Editing a minibinder against a LamG domain-containing protein

The target is a LamG domain-containing protein from Bacteroidales.

Target sequence: MKRRVMMGKNVGMPDDNTVFLLNFDKEPIHDMLGKSVSKEGSVTILSNGRFKSCGQFGNGVLLLDRSWYANLISTGYFTIDFWIYPNERNESLLFGCTQAGDSIRQCGALFLYIYNGLGITFHADNTSESFISTYTYPTLKKWSHIAVVCHNWNVMIFIDGYLKGEGLLKSSILPSYSLRLGRQNRRDGDPLYSIKSKIDEFRVSDIARWTSNFTPPTKPYV

Starting binder sequence: MDDEIYSLLLVRIPEGLFAHVPGYHSAQVSEETADRIRARAAAGERVEVPGDSERLPVRVVEKEV

The predicted pose of the binder on its target:
């Protein structure tokens, strides 16, 4: 009998708990699982990524279908993890459903920002007490692993495998804006909160992959 | 329709005191400004979001790091 069934996953594909993966290895920038990805502005593939190549985010943004994200985050179990090489420290949208210029509406759930004074910050929505912040930042001009892990509605934020922030996720608001990676826009269309970073191995998973300090991945996920 | 209550986080860190509403700038504020924010929120009044021009009904969440 062949032992291929006992390997745990298909060769060249992410494991069964991965629901979205950008490895930035070739154009066009795409999800390895086929979910919709489009871009505005400058997001380019560079060699010298964390693994092989990476995405360089100038003032560009990736636009994603929010429906799979909204469905996932309502379970109370997920992981968002990626490698980041930040070129400067500025307020930025890392990932989430939000848009500038419509701040009195539901902005959607579970958006991740870098904010002055707060570090990496996870918000359920604009009306929630669920503020999960690291109060520290990944080192400039160095690859750092970021993981946002939700286990039974408890959100943990890890930098380089060390827990830096934790709190209860509380939200009843469904996302109403497009899902964005790498920036927001002003109402007039100008870029806002651009991450100005390289990104690699951006993964969203339907399980809590880590619930305590861990060693960051040493290989690409495929 | 317009009855949302926003969370306003007042965070004390070594660099100073920061006021933050999700999706808005995080702005350093004086103790006097923080006291005014607390008083207006307790009175059920709208608060001008520091670093922005918008006024919101808020509930204050205090953190010290």
């Amino acid at each position: 009998m062949k032992r291929r069934v006992m390997m745990g996953k298909n060769v060249g594909m992410p494991d069964d708990n991965t629901v979205f993966l950008l490895n930035f290895d070739k154009e066009p920038i795409h999800d390895m699982l086929g979910k919709s990805v489009s871009k505005e502005g400058s997001v380019t593939i560079l060699s010298n990524g964390r693994f092989k190549s990476c995405g360089q985010f100038g003032n560009g943004v990736l636009l994603l279908d929010r429906s799979w994200y909204a469905n996932l985050i309502s379970t109370g179990y997920f992981t968002i993890d990626f490698w980041i090489y930040p070129n400067e420290r500025n307020e930025s949208l890392l990932f989430g459903c939000t848009q500038a210029g419509d701040s009195i509406r539901q902005c959607g759930a579970l958006f991740l920002y870098i904010y002055n004074g707060l570090g990496i910050t996870f918000h359920a929505d604009n009306t929630s007490e669920s503020f999960i912040s690291t109060y520290t930042y990944p080192t400039l001009k160095k690859w750092s692993h970021i993981a946002v892990v939700c286990h039974n509605w408890n959100v943990m934020i890890f930098i380089d495998g060390y827990l830096k922030g934790e709190g209860l996720l509380k939200s009843s608001i469904l996302p109403s804006y497009s899902l964005r990676l790498g920036r927001q826009n002003r109402r007039d269309g100008d870029p806002l909160y651009s991450i100005k970073s390289k990104i690699d191995e951006f993964r969203v998973s339907d399980i809590a992959r880590w619930t305590s300090n861990f060693t960051p991945p040493t290989k690409p996920y495929v | 329709m317009d009855d949302e209550i926003y969370s306003l986080l007042l965070v004390r860190i070594p660099e100073g005191l920061f006021a933050h509403v999700p999706g808005y700038h995080s702005a350093q504020v004086s103790e006097e400004t923080a006291d005014r924010i607390r008083a207006r929120a307790a009175a059920g009044e709208r608060v001008e979001v520091p670093g922005d021009s918008e006024r919101l009904p808020v509930r204050v969440v205090e953190k010290e790091v």

Every structure and change in binding described here is a computational prediction, not an experimental observation.

1. Q: The starting binder is the first template, the design that each mutant is built on and compared with. What does S7R, in its first strand, do? A: It gives a predicted loss. Binder S7 hydrogen-bonds to the backbone of target S128, whereas the arginine mutant cannot be placed reliably on the target. A long, positive side chain may suit this spot poorly. The template keeps S7.

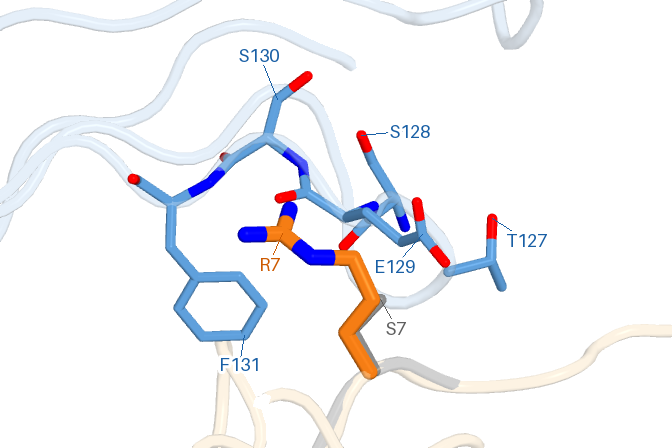
S7R, laid onto the template's pose near target T127, S128 and E129, with the old side chain gray, the new one orange and target residues blue. Only one of the repeated predictions is pictured each time, with dashes for its possible hydrogen bonds; the text follows the consensus of the predictions, so the two can differ.

2. Q: How does the binder fare with Y24L in a loop and R36E in the helix? A: Predicted affinity is higher. Binder Y24 only grazes target S103, I104, Y115 and Y193, while L24 packs against I104, a natural pairing of aliphatic side chains. Binder H25 also gains packing with target E91. Position 36 has no lasting contact in either form, so Y24L is the likelier cause, though it is not tested alone. Both edits enter the template.

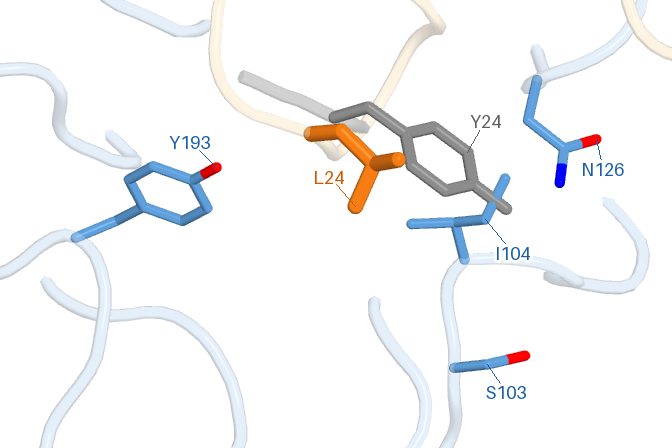
Y24L beside target S103, I104, N126 and Y193.

3. Q: What follows from F18W in the second strand together with E54K in a loop? A: The pair is predicted to be deleterious. Binder W18 lies against target N116 and G117 as F18 does, and K54 loses the glutamate's faint contact with target S103, I104 and R187. The binder shifts, gaining contacts from S7 to target E129 and from S26 to target E91. However, H20 leaves target F131, and the hydrogen bonds from H25 to target Y193 and from S26 to target N116 break. Either edit could be responsible, and neither is kept.

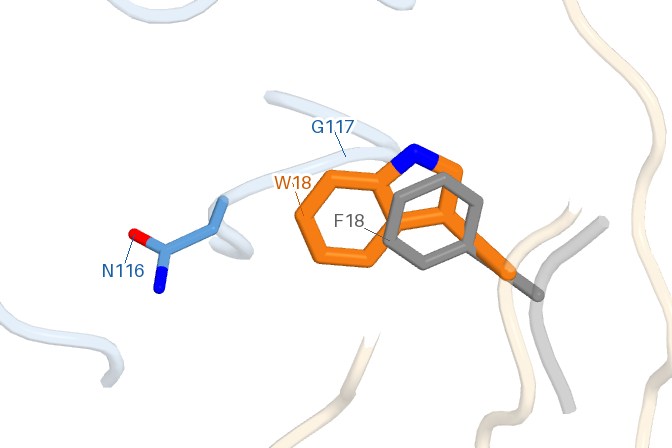
F18W with target N116 and G117.

4. Q: What about F18H combined with the loop edit L56Q? A: The result is a large predicted loss, with no dependable binding pose. In the template, F18 covers target N116 and G117, and L56 brushes target I104. Both edits make a hydrophobic side chain more polar, which may weaken that packing. The template stands.

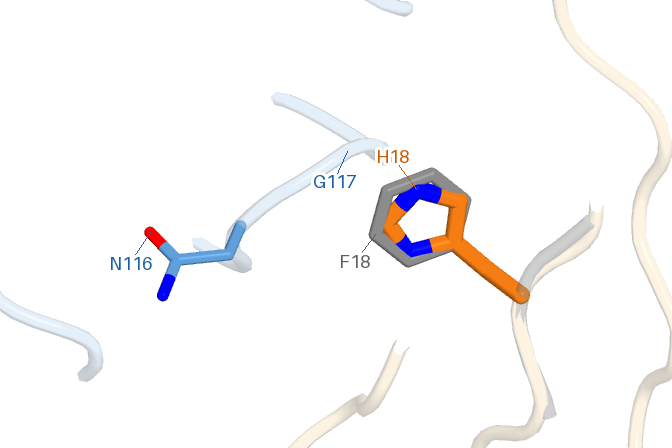
F18H next to target N116 and G117.

5. Q: What is the effect of G23I in a loop plus V61K in the third strand? A: Predicted affinity is much lower. The backbone of binder G23 hydrogen-bonds to target Y115, and binder V61 rests against target E129. The mutant's placement is too uncertain to show what becomes of either contact. A β-branched residue might strain the loop, or lysine might disturb the strand's packing. Both edits are dropped.

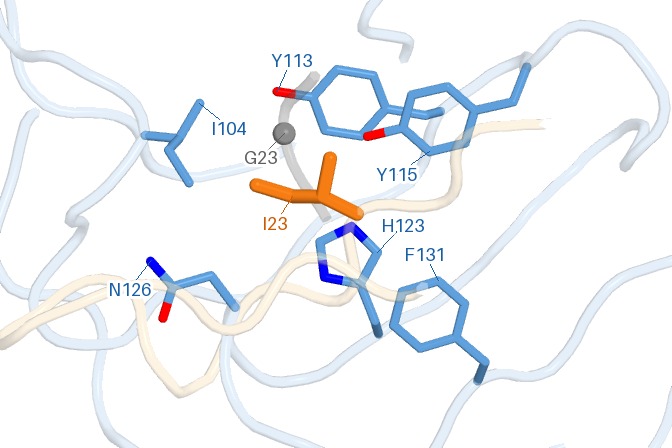
G23I, laid onto the template's pose among target I104, Y113, Y115, H123, N126 and F131.

6. Q: How do S7G and V65E, at the binder's C-terminus, change things? A: They bring a predicted loss. In the current template, S7 hydrogen-bonds to the backbone of target T127; glycine lacks the hydroxyl and only skims target N126 and T127. Binder E65 still meets target Y135, but sets a charge beside the ring, and binder H20 loses its packing with target F131. Any of these changes could contribute, and the template is unchanged.

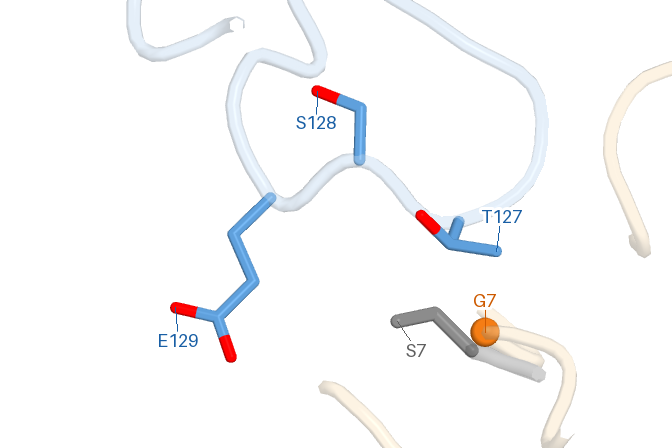
S7G near target T127, S128 and E129.

7. Q: What does V65F do alone? A: It is predicted to be strongly deleterious. Binder V65 sits against target Y135, and with phenylalanine no trustworthy pose emerges. Although aromatic rings often pair well, this position seems to prefer a compact side chain. Valine stays.

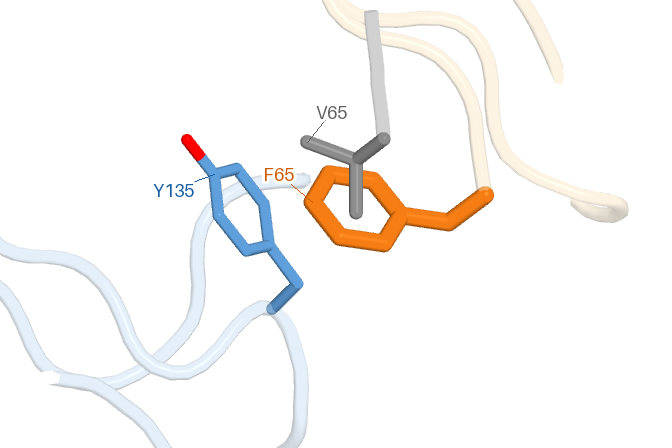
V65F beside target Y135.

8. Q: What happens with V11T in the first strand and V65L? A: Predicted affinity is lower. Binder V11 touches both L118 and Y135 of the target, while the similarly shaped but polar T11 retains only L118. Binder L65 still reaches target Y135. The lost contact points toward V11T, although leucine may carry its own cost. Neither edit is adopted.

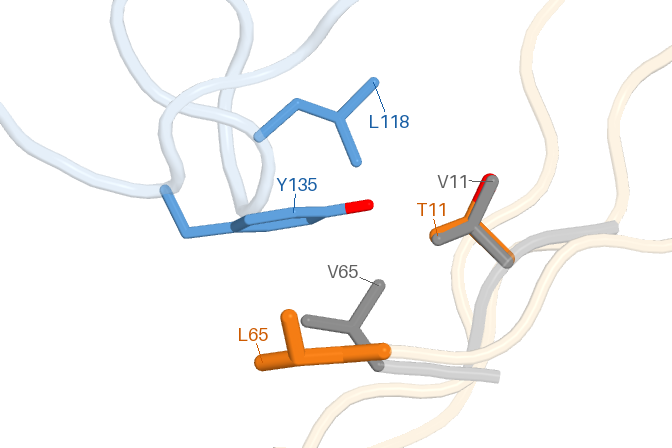
V11T and V65L with target L118 and Y135.

9. Q: How does the mutant with I13V in the first strand and V65Y compare? A: It shows a large predicted loss and has no well-defined pose. Template I13 contacts target G117 and Y135, and template V65 shares Y135. The result resembles that of V65F, suggesting again that a ring fits poorly at position 65, but I13V is not isolated. The template remains as it is.

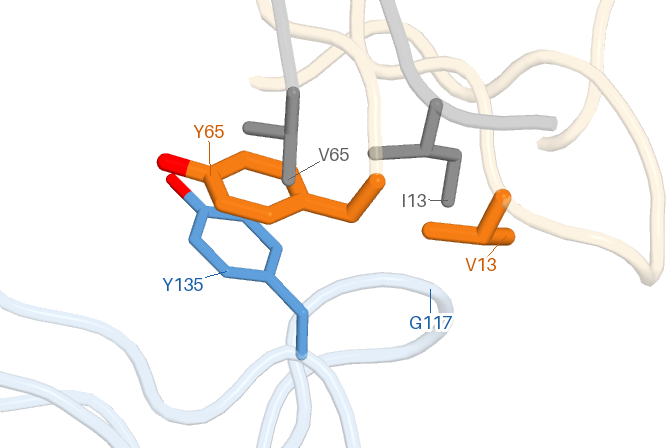
I13V and V65Y near target G117 and Y135.

10. Q: What do S7D and L9I, both in the first strand, do together? A: They yield a predicted gain. Where binder S7 bonds to the backbone of target T127, D7 packs against T127 and S128 and hydrogen-bonds to both the backbone and side chain of S128. Binder I9 keeps the leucine's contact with target F131 and adds S128. A short carboxylate can accept hydrogen bonds that arginine and glycine side chains cannot, which may explain the pattern at position 7, though I9 could share the credit. Both join the template.

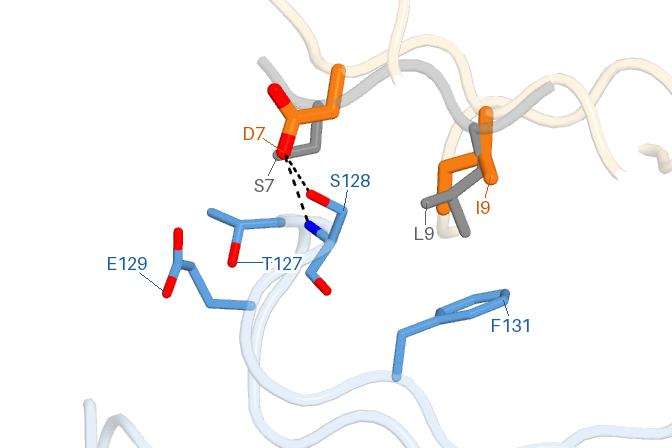
S7D and L9I alongside target T127, S128, E129 and F131.

11. Q: What is the outcome of I13T by itself? A: The edit is predicted to be beneficial. Binder I13 contacts target G117 and Y135, while T13 touches only Y135, so the contacts do not explain the gain. A smaller, more polar side chain may simply be easier to accommodate here. T13 is carried forward.

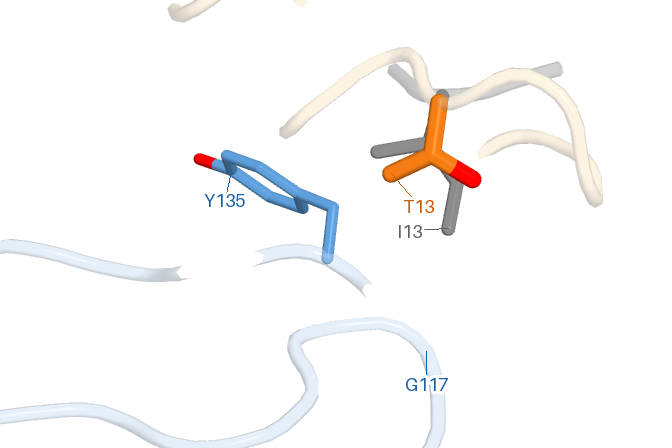
I13T with target G117 and Y135.

12. Q: What comes of the loop edits G23L and R55V? A: Predicted affinity is higher. Binder L23 preserves the glycine's backbone hydrogen bonds to target Y115 and Y193 and adds one to S103. Its side chain nestles among target S103, I104, F111, Y113, H123 and N126, apparently filling a partly aromatic pocket that glycine leaves empty. Position 55 makes no persistent contact before or after, so G23L probably matters more, though it is not isolated. Leucine branches farther from the backbone than isoleucine, which might explain the contrast with mutant 5, as might that mutant's V61K. The template takes both edits.

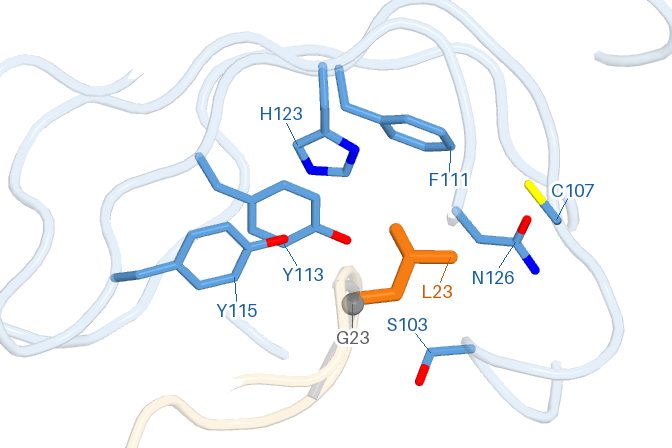
G23L among target S103, F111, Y113, Y115, H123 and N126.

13. Q: How does the binder respond to E15Y and V21W, both in loops? A: There is a large predicted loss, and the pose becomes uncertain. Binder E15 forms a salt bridge with target R89 that neutral tyrosine cannot reproduce. Binder V21 lightly touches target I104, and tryptophan may be too bulky there. The two effects cannot be separated, and both edits are discarded.

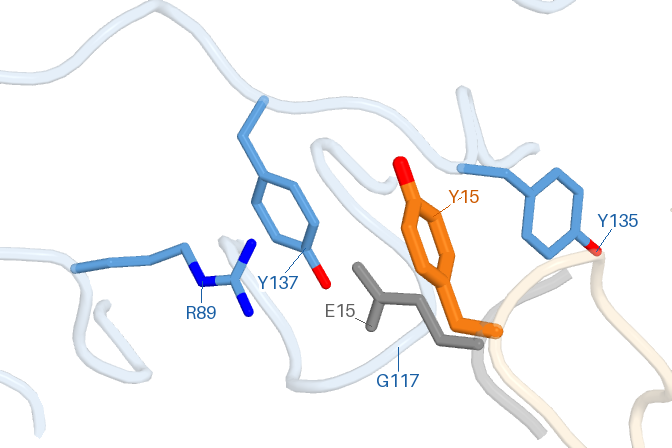
E15Y, laid onto the template's pose near target R89, G117, Y135 and Y137.

14. Q: What about L24W with E54Q? A: Predicted affinity is far lower. Binder W24 gives up the leucine's packing against target I104, and Q54 loses a glancing contact with the same residue. The backbone of W24 now hydrogen-bonds to target Y193, but those of binder L23 and H25 no longer do. Binder P22 trades target F131 for H123, while binder K63 picks up F131. The large ring plausibly rearranges the loop, though E54Q may contribute. Neither is retained.

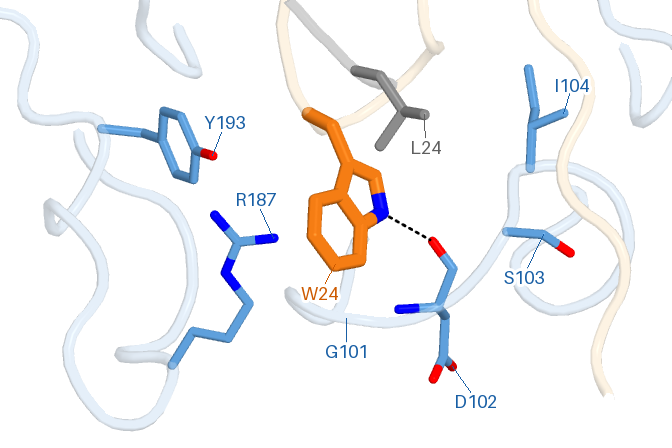
L24W near target S103, I104, R187 and Y193.

15. Q: What does D2S, near the binder's N-terminus, do? A: It is predicted to be neutral. Neither aspartate nor serine makes a stable contact with the target, which is consistent with the lack of change. The template keeps D2.

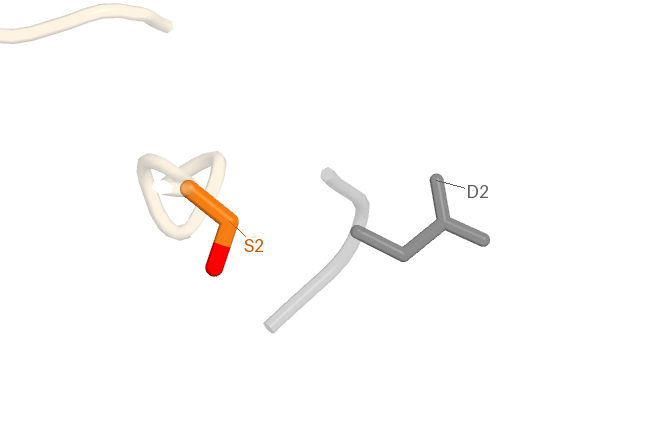
D2S, with the old binder laid onto the new pose and no target residue close enough to draw.

16. Q: How does F18W fare when paired with the loop edit S26A? A: This mutant is predicted to be strongly deleterious. Binder W18 again keeps its contacts with target N116 and G117. Binder A26 retains the backbone hydrogen bond to target E91 and now touches L118, but loses the serine's packing with Y115 and N116 and its bond to the N116 backbone. The missing hydroxyl is a likely cause, yet F18W also appears in mutant 3 and may share the blame. The template is unchanged.

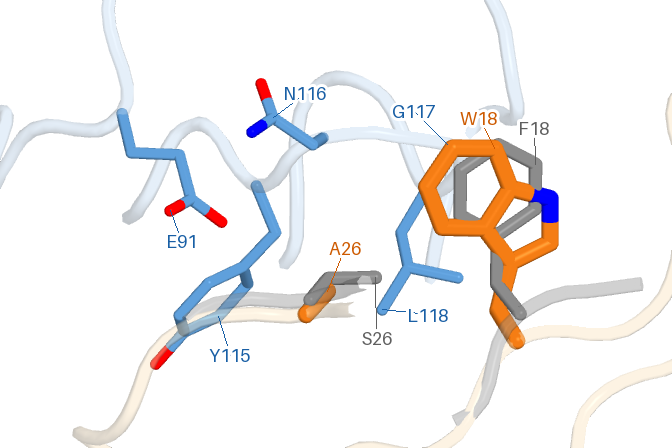
S26A and F18W with target E91, Y115, N116, G117 and L118.

17. Q: What results from F18Y and H20Y, both in the second strand? A: They give a large predicted loss. Binder Y18 holds target G117 but not N116, and binder Y20 holds target Y115 and L118 but not F131. The binder moves, forming hydrogen bonds from the L23 backbone to target Y113 and Q184 and from S26 to target E91. Meanwhile, binder V11, P22 and L23 lose packing with target Y135, T127 and N126, respectively. As in mutant 3, new hydrogen bonds seem not to compensate for a disturbed fit. Neither edit is kept.

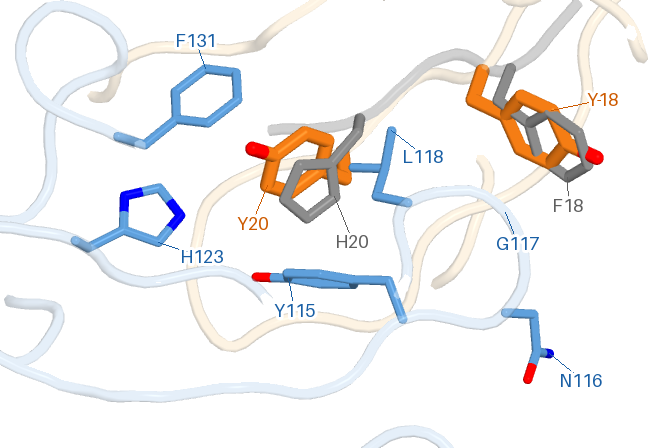
H20Y and F18Y among target Y115, N116, G117, L118, H123 and F131.

The best design overall is mutant 12, which carries S7D, L9I, I13T, G23L, Y24L, R36E and R55V. Its predicted affinity is far higher than that of the starting binder, and its interface is modelled with confidence.

Final binder sequence: MDDEIYDLILVRTPEGLFAHVPLLHSAQVSEETADEIRARAAAGERVEVPGDSEVLPVRVVEKEV

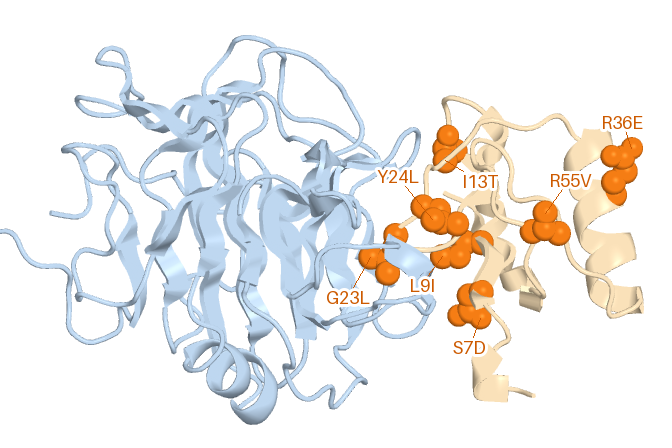
The final complex, with the target pale blue, the binder pale orange and the side chains that differ from the start as orange spheres.

The predictions favor a binder whose loop at positions 22 to 26 fits the target closely. Leucine at 23 occupies the pocket around target F111, Y113 and H123, and leucine at 24 covers target I104. Binder H25 and S26 supply hydrogen bonds to target E91, Y193 and N116. Next to this loop, binder F18 and H20 are the preferred rings for the target surface formed by Y115 to L118 and F131.

Along the first strand, the favored set is a short hydrogen-bond acceptor at 7 for target S128, aliphatic residues at 9 and 11 for target F131, L118 and Y135, and threonine at 13. Compact valine at 65 suits target Y135, and glutamate at 15 pairs with target R89.

The clearest things to avoid are arginine at binder position 7 and phenylalanine at 65, each predicted to be deleterious alone. Paired edits also argue, less directly, against replacing F18 or H20, putting tryptophan at 21 or 24, making position 11 polar, or removing the E15 charge or the S26 hydroxyl. Added bulk appears to help where the target has room for it, as with leucine at 23, and tends to accompany predicted losses where the binder already packs well.